# Shaping a nanobody against a bacterial peptidase

Our target was a bacterial peptidase, or possibly one domain of it. The site was a largely helical surface, where hydrophobic side chains lay among charged ones. All structures and binding outcomes here were computed, so experiments might tell a different story.

The target sequence was: MIRNFRSRTLRRLMERGEARRIHPQHRARVRDILVRLNASATPDDMNLPGFRLHPLKGEQAGYWAVTVSANWRVIFRFEEGHAADVDYLDYH

The starting nanobody was: EVQLVESGGRLVRTGGSLRLSCAASGFTDSINMMGWFRQAPGKEREVVAAIERSDGFTWHADFVKGRFTISRDNAKNTVYLQMNSLKPEDTAVYYCAASKKILSILREDYDYWGQGTQVTVSS

Structure prediction before any mutation:
């Protein structure tokens, strides 16, 4: 399950169905990522075709990333079988 | 109260097609997701597909992608499951379910359940 969000945008989508802050072309992909993440217990459960699951390094060590688009990612970490600190970032 | 009534389950041959229907009635204003789950003998109930009420986002389990399609009739509070290229492994009781939550495919998030409809796929 997802315990919490760092992204206000993703939190509003998950809690209220508010998608307007997400680029229209990304909305279906972001929803698919969130649905699957909410059903996941480990990072490996997100190792799906096209998601490009990988660990992050440096200041984001302990986080995992999946790809929304060329520059956009959903990132998260796992604690005690739950996804946490879920964020939605543009990586230029 | 929300009531869900499934229909359409029957015996079909491998490779065949079948369409399930689920009509929702009662106080449906709080329903945000509807979905299809299935339970084969000796197995746990598993999500097959789900659809959001408001913007029509659909989700399908990987084991049915390209074969099954969830849809809804906006006017009738009805959801459908079109099942194509059926396999013996698809034999199960299929349940319609409704949730007050969005973006969930977890069984425990679904508040309302139908009685189920039997689908049997023969070789």
């Amino acid at each position: 399950m997802i315990r919490n969000f760092r992204s206000r945008t993703l939190r509003r989508l998950m809690e209220r169905g508010e998608a307007r802050r997400i680029h229209p072309q990304h909305r279906a992909r972001v929803r698919d990522i969130l649905v699957r993440l909410n059903a996941s217990a480990t990072p490996d459960d997100m190792n799906l075709p096209g998601f490009r699951l990988h660990p992050l390094k440096g200041e984001q060590a302990g986080y995992w990333a999946v790809t929304v688009s060329a520059n956009w990612r959903v990132i998260f970490r796992f604690e005690e079988g739950h996804a946490a600190d879920v964020d939605y970032l543009d990586y230029h | 109260e929300v009531q869900l009534v499934e229909s359409g389950g029957r015996l079909v041959r491998t490779g065949g097609s079948l369409r399930l229907s689920c009509a929702a009635s009662g106080f449906t204003d709080s329903i945000n997701m509807m979905g299809w789950f299935r339970q084969a003998p000796g197995k746990e109930r598993e999500v097959v597909a789900a659809i959001e009420r408001s913007d029509g986002f659909t989700w399908h389990a990987d084991f049915v992608k390209g074969r099954f399609t969830i849809s809804r009739d906006n006017a009738k509070n009805t959801v459908y499951l079109q099942m194509n290229s059926l396999k013996p492994e698809d034999t199960a009781v299929y349940y319609c379910a409704a949730s007050k939550k969005i973006l969930s495919i977890l069984r425990e998030d679904y508040d309302y359940w139908g009685q189920g409809t039997q689908v049997t796929v023969s070789s």

Residues were numbered sequentially along each chain, without an antibody numbering scheme.

Let's begin with the binder's CDR3 loop. I102 rested on target M14, L103 on target L13, M14, R31 and V35, I105 on target V35 and A39, and L106 on target M1 and A39. In CDR2, E52 and D55 formed salt bridges with target R31, while F57 and W59 covered target V35. In the framework, D62 paired with target R36, which also lay near the like charge of binder K65.

Each candidate was made by mutating the best design so far, and its mutations were kept only if predicted binding improved.

## 1. W59N and L106M

Upon W59N and L106M, the complex was predicted to form less readily. Binder W59 had covered target V35, and binder L106 had met target M1 and A39. Small, polar asparagine may have been a poor substitute for tryptophan, but no reliable pose emerged to show it.

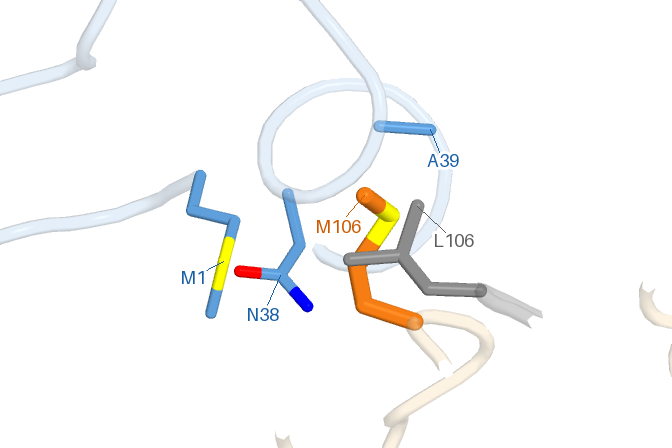
L106M is shown near target M1, N38 and A39, with the old side chain gray, the new one orange and the target's residues blue. Each close-up shows one of several predicted models, with close polar atoms joined by dashes; the text counts only contacts that most of the models share.

## 2. L103F, S104A and D109I

L103F, S104A and D109I made the nanobody a far less potent binder in the prediction. Binder S104 and D109 had only grazed target N38, whereas L103 had nestled among several target side chains. Crowding by phenylalanine was therefore my main suspect, though the new arrangement was uncertain.

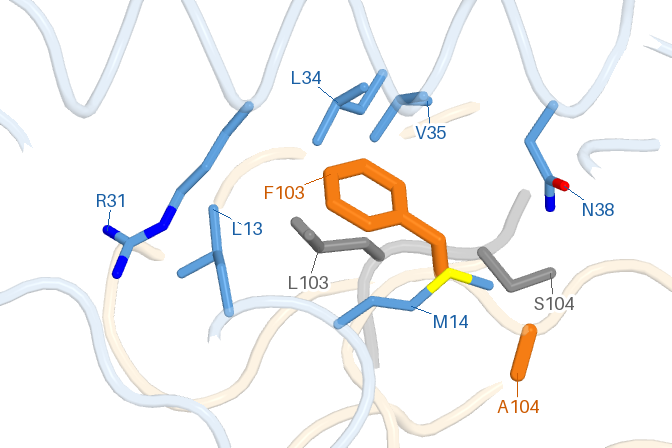
L103F and S104A are shown with target L13, M14, R31, V35 and N38.

## 3. I102V and L106G

With I102V and L106G, the complex was expected to be less stable. Both trimmed CDR3 side chains, one beside target M14 and the other beside target M1 and A39. Lost hydrophobic surface was a plausible cause, but the binder could not be placed with confidence.

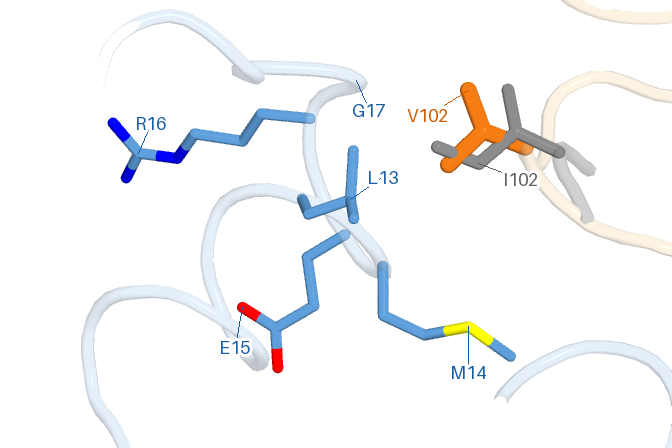
I102V is shown beside target L13 through G17.

## 4. I105R and L106V

Upon I105R and L106V, the modelled complex formed far less readily. Binder I105 had lain against target V35 and A39, a nonpolar patch that probably offered arginine's charge little. Valine also shortened its CDR3 neighbour, and without a trustworthy structure neither explanation could be checked.

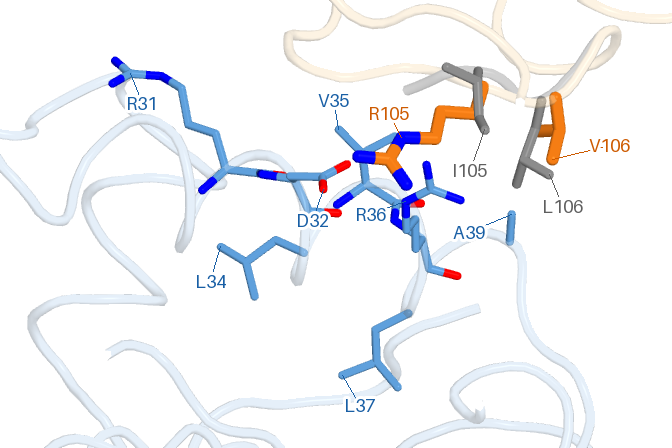
I105R and L106V are laid onto the earlier design's pose, near target V35, R36 and A39.

## 5. L103W and I105F

L103W and I105F left the binder with far lower predicted potency. Both original side chains had touched target V35, and both became bulky aromatics. The pose was unresolved, but the result suggested that shape mattered here as well as hydrophobicity.

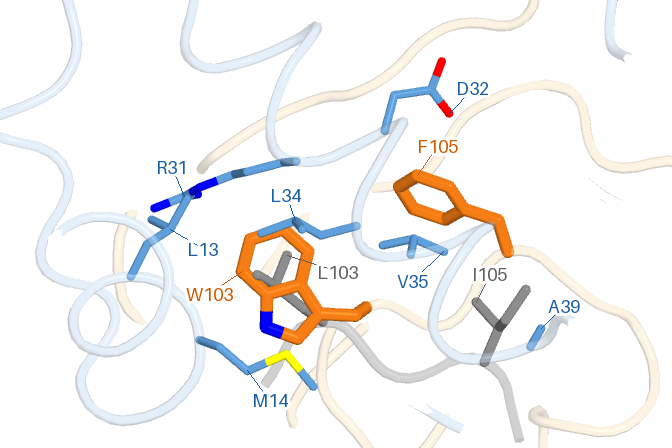
L103W and I105F are shown with target L13, M14, V35 and A39.

## 6. I102F

Once the binder acquired I102F, the complex was predicted to be far more stable. Isoleucine had contacted target M14, whereas phenylalanine lay against target E15, R16 and G17, where a helix gave way to a loop. A broad, flat ring probably covered that surface better. This candidate replaced the start as the best design so far.

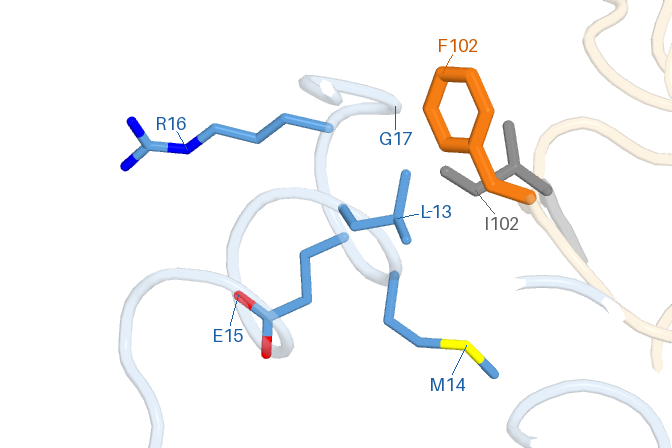
I102F is shown beside target M14, E15, R16 and G17.

## 7. F102R and D109I

Upon F102R and D109I, the complex formed less readily in the model. Binder R102 still reached target R16 and G17, binder I109 met target M1, and the backbone of binder L103 gained a hydrogen bond to target N38. However, CDR2 lost some packing and the salt bridge from E52 to target R31. Those losses, with the missing ring, may have outweighed the gains.

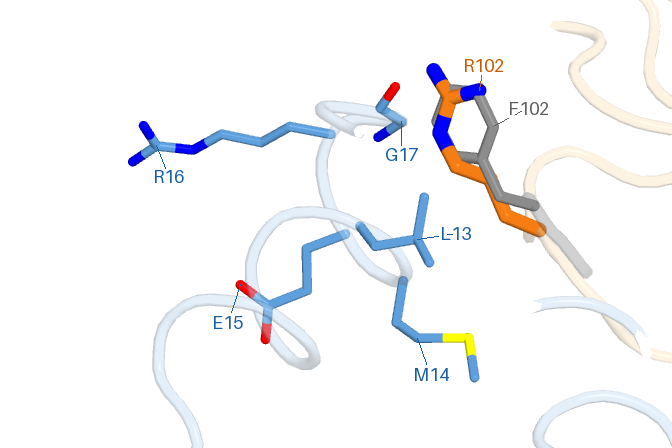
F102R is shown beside target L13 through G17.

## 8. L103H

L103H rendered the binder far less potent, by prediction, than the best design so far. Histidine hydrogen-bonded to the backbone of target L13 but gave up leucine's contacts with target L34 and V35. CDR2 also lost contacts with target R31 and V35. Here we had an isolated change, and a polar bond apparently could not repay the lost hydrophobic fit.

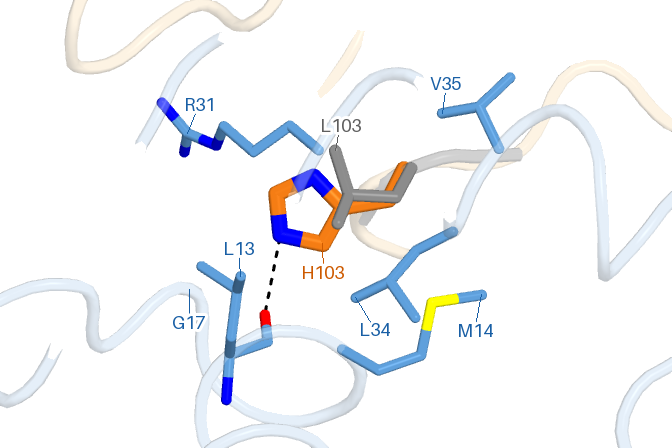
L103H is shown among target L13, M14, R31, L34 and V35.

## 9. E52M, F102I and L103F

With E52M, F102I and L103F, the computed complex was far less stable. Together they removed a charged partner of target R31, withdrew the ring from target E15 through G17, and enlarged the central leucine. Any of these could have hurt, and no dependable pose distinguished them.

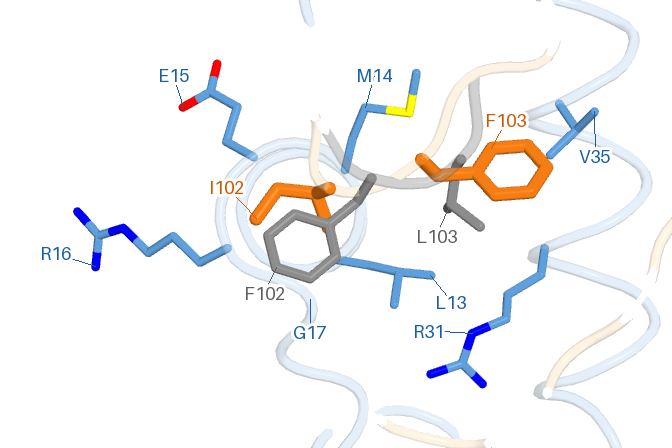
L103F and F102I are laid onto the earlier design's pose, near target L13 through G17, R31 and V35.

## 10. W59Y, F102S and L103M

Upon W59Y, F102S and L103M, the complex was predicted to form far less readily. Binder M103 kept leucine's partners, and binder Y59 touched target V35 and R36. Serine, however, made no lasting contact, so losing the ring seemed the likeliest cause. CDR2 shifted too, with F57 trading target V35 for A28.

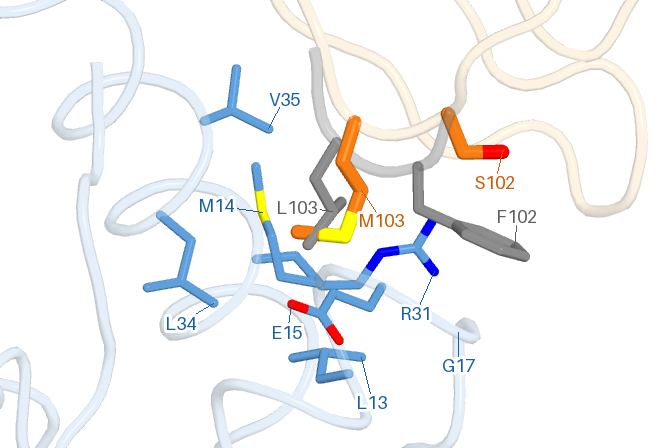
L103M and F102S are shown with target L13, M14, E15, G17 and V35.

## 11. F57G and W59F

F57G and W59F lowered the binder's predicted potency. Binder F59 still covered target V35 and reached R36, but glycine abandoned the old ring's contacts with target R31, D32 and V35. That uncovered stretch of helix probably explained the decline.

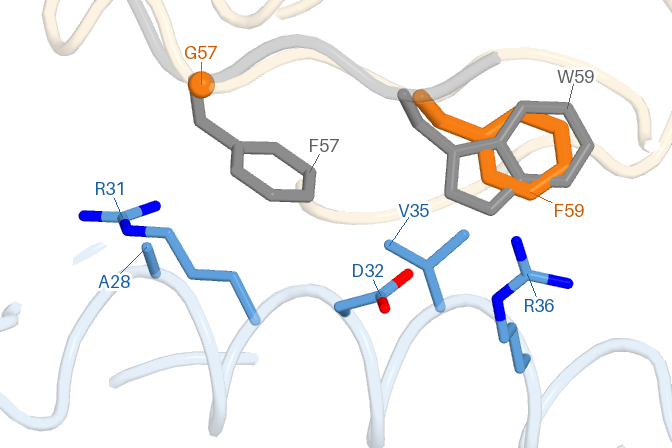
W59F and F57G are shown with target R31, D32, V35 and R36.

## 12. F57D and F102L

With F57D and F102L, the complex was expected to be far less stable. Both CDR2 and CDR3 lost a contacting ring, and the new aspartate might have been repelled by target D32. That remained conjecture, since the model settled on no clear pose.

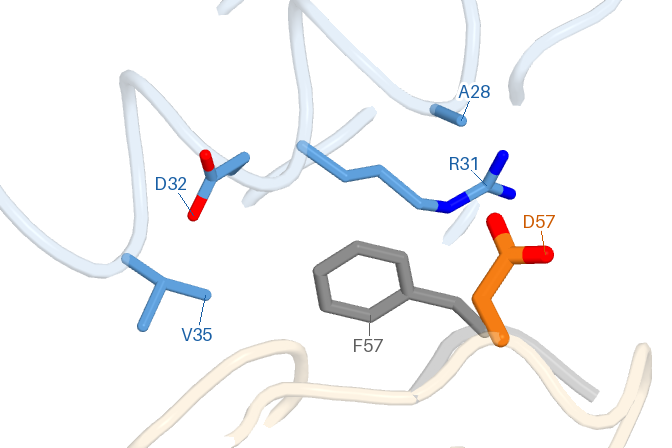
F57D is laid onto the earlier design's pose, near target A28, R31, D32 and V35.

## 13. F102Y and L103A

Upon F102Y and L103A, the modelled complex formed far less readily. Alanine was probably too short to fill leucine's place between target L13 and V35, while tyrosine added a hydroxyl to the ring that had faced target G17. The geometry was uncertain, and the two effects could not be separated.

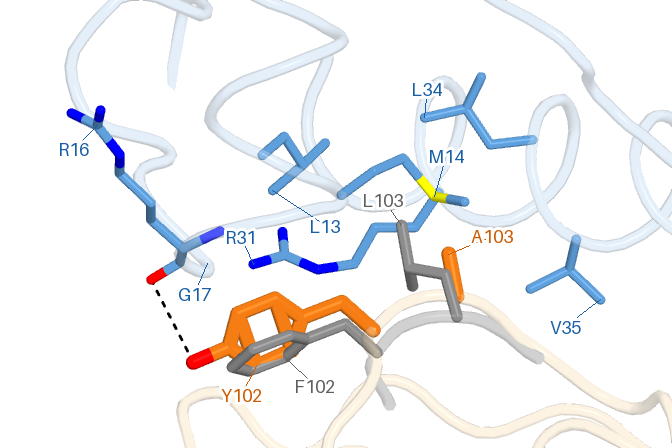
F102Y and L103A are shown with target L13, M14, R16, G17 and V35.

## 14. S104V and E108R

S104V and E108R made the binder more potent in the prediction. In CDR3, valine grazed target N38 just as serine had, and arginine brushed target M1 where glutamate had made no steady contact. Binder L106 actually lost its packing against target M1, so the contacts did not explain the gain. Both mutations entered the best design so far.

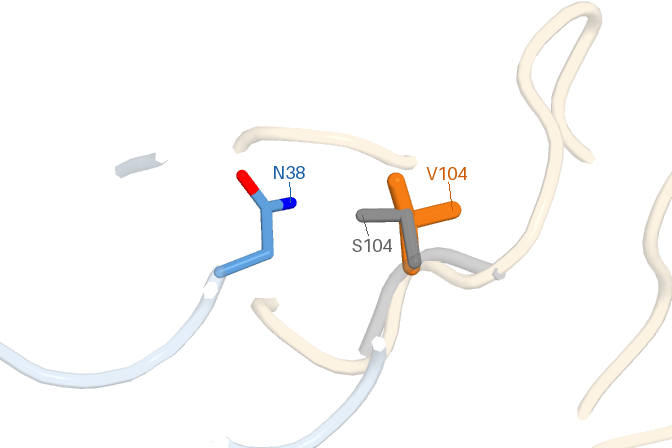
S104V is shown beside target N38.

## 15. F57Y, S99A and R108S

Once the binder acquired F57Y, S99A and R108S, the computed complex was more stable. Tyrosine kept the ring's contacts with target R31 and V35, added A28 and D32, and hydrogen-bonded to both the side chain and backbone of target D32. Binder A99 and S108 had no persistent target contact, making tyrosine the likely, though unproven, contributor. All three were carried forward.

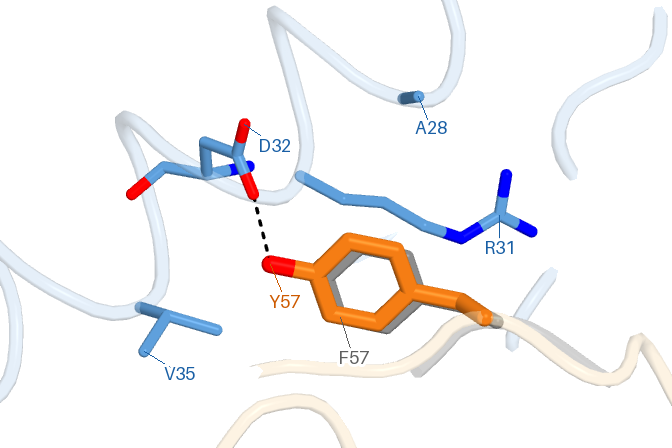
F57Y is shown with target A28, R31, D32 and V35.

## 16. F102Y and V104Y

Upon F102Y and V104Y, the complex was predicted to form far less readily. Binder F102 had lain along target M14 through G17, and binder V104 had skimmed target N38. No convincing pose remained. Both candidates containing F102Y had fared badly, hinting that its hydroxyl was unwelcome, but neither tested it alone.

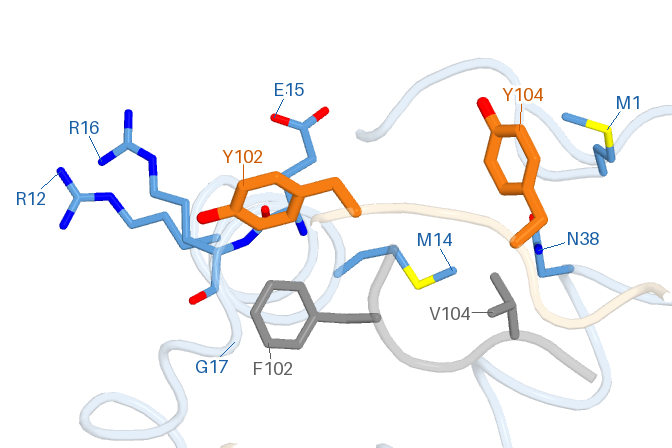
F102Y and V104Y are laid onto the earlier design's pose, near target M14 through G17 and N38.

## 17. E52M and Y57F

E52M and Y57F rendered the binder less potent in the model. Methionine only brushed target R31, where glutamate had formed a salt bridge, and phenylalanine lost the hydrogen bonds to target D32. Either loss could have accounted for the result.

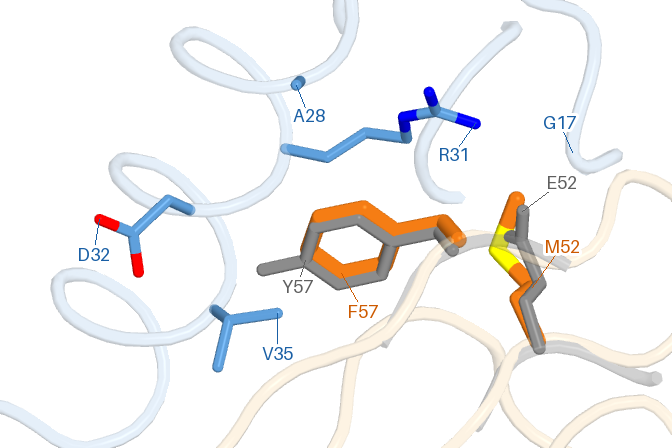
Y57F and E52M are shown with target A28, R31, D32 and V35.

## 18. D55V

With D55V, the complex was expected to be about as stable as before. Valine gave up the salt bridge to target R31, and binder Y57 lost its bond to the backbone of target D32. Those interactions seemed dispensable, perhaps because binder E52 still paired with the arginine. The mutation was not kept.

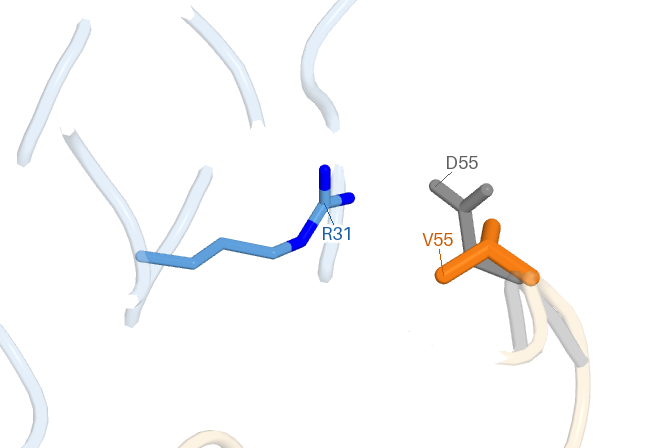
D55V is shown beside target R31.

## 19. Y57H, I105Y and L106I

Upon Y57H, I105Y and L106I, the computed complex formed far less readily. Histidine may have fallen short of target D32, tyrosine may have crowded target V35, and isoleucine reshaped a side chain that had touched target A39. The binder's placement was too uncertain to decide among these.

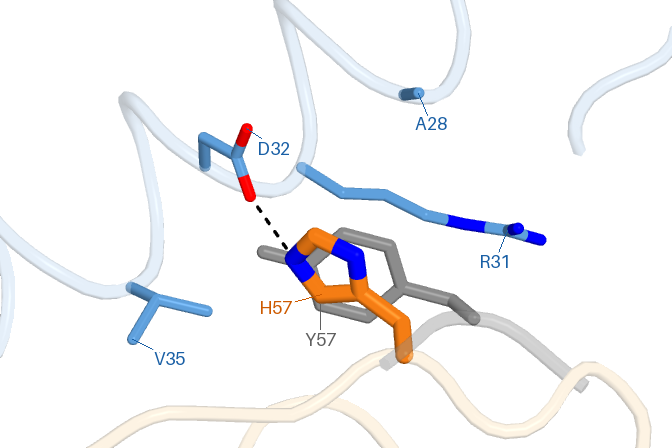
Y57H is shown with target A28, R31, D32 and V35.

## What the target wanted from a binder

Candidate 15 was the best overall, with far better predicted binding than the start. It carried F57Y, S99A, I102F, S104V and E108S.

Its sequence was: EVQLVESGGRLVRTGGSLRLSCAASGFTDSINMMGWFRQAPGKEREVVAAIERSDGYTWHADFVKGRFTISRDNAKNTVYLQMNSLKPEDTAVYYCAAAKKFLVILRSDYDYWGQGTQVTVSS

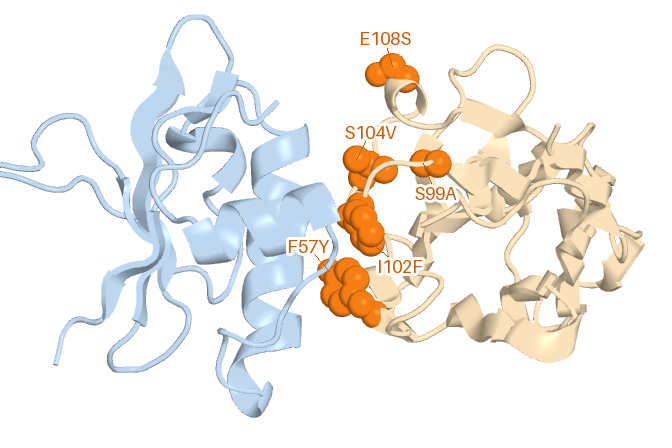
The whole final complex is shown with the target pale blue, the binder pale orange and the side chains that differ from the start as orange spheres.

So what should we take away? In the binder's CDR3, the predictions favored phenylalanine at 102, against target M14 through G17, and leucine at 103, among target L13, M14, R31, L34 and V35. Single mutations supported both choices. They also favored keeping aliphatic I105 and L106 near target A39, although that evidence came from combined changes.

In CDR2, they favored tyrosine at 57, to pack and hydrogen-bond at target D32, an aromatic at 59 over target V35, and probably glutamate at 52 facing target R31. The binder's charge at 55 appeared optional, while the salt bridge from framework D62 to target R36 went untested.

The predictions argued against replacing binder F102 with a small, aliphatic or charged residue, and against making binder L103 polar. More tentatively, they disfavored bulky rings at binder positions 103 and 105, a charge at 105, and stripping the ring from 57.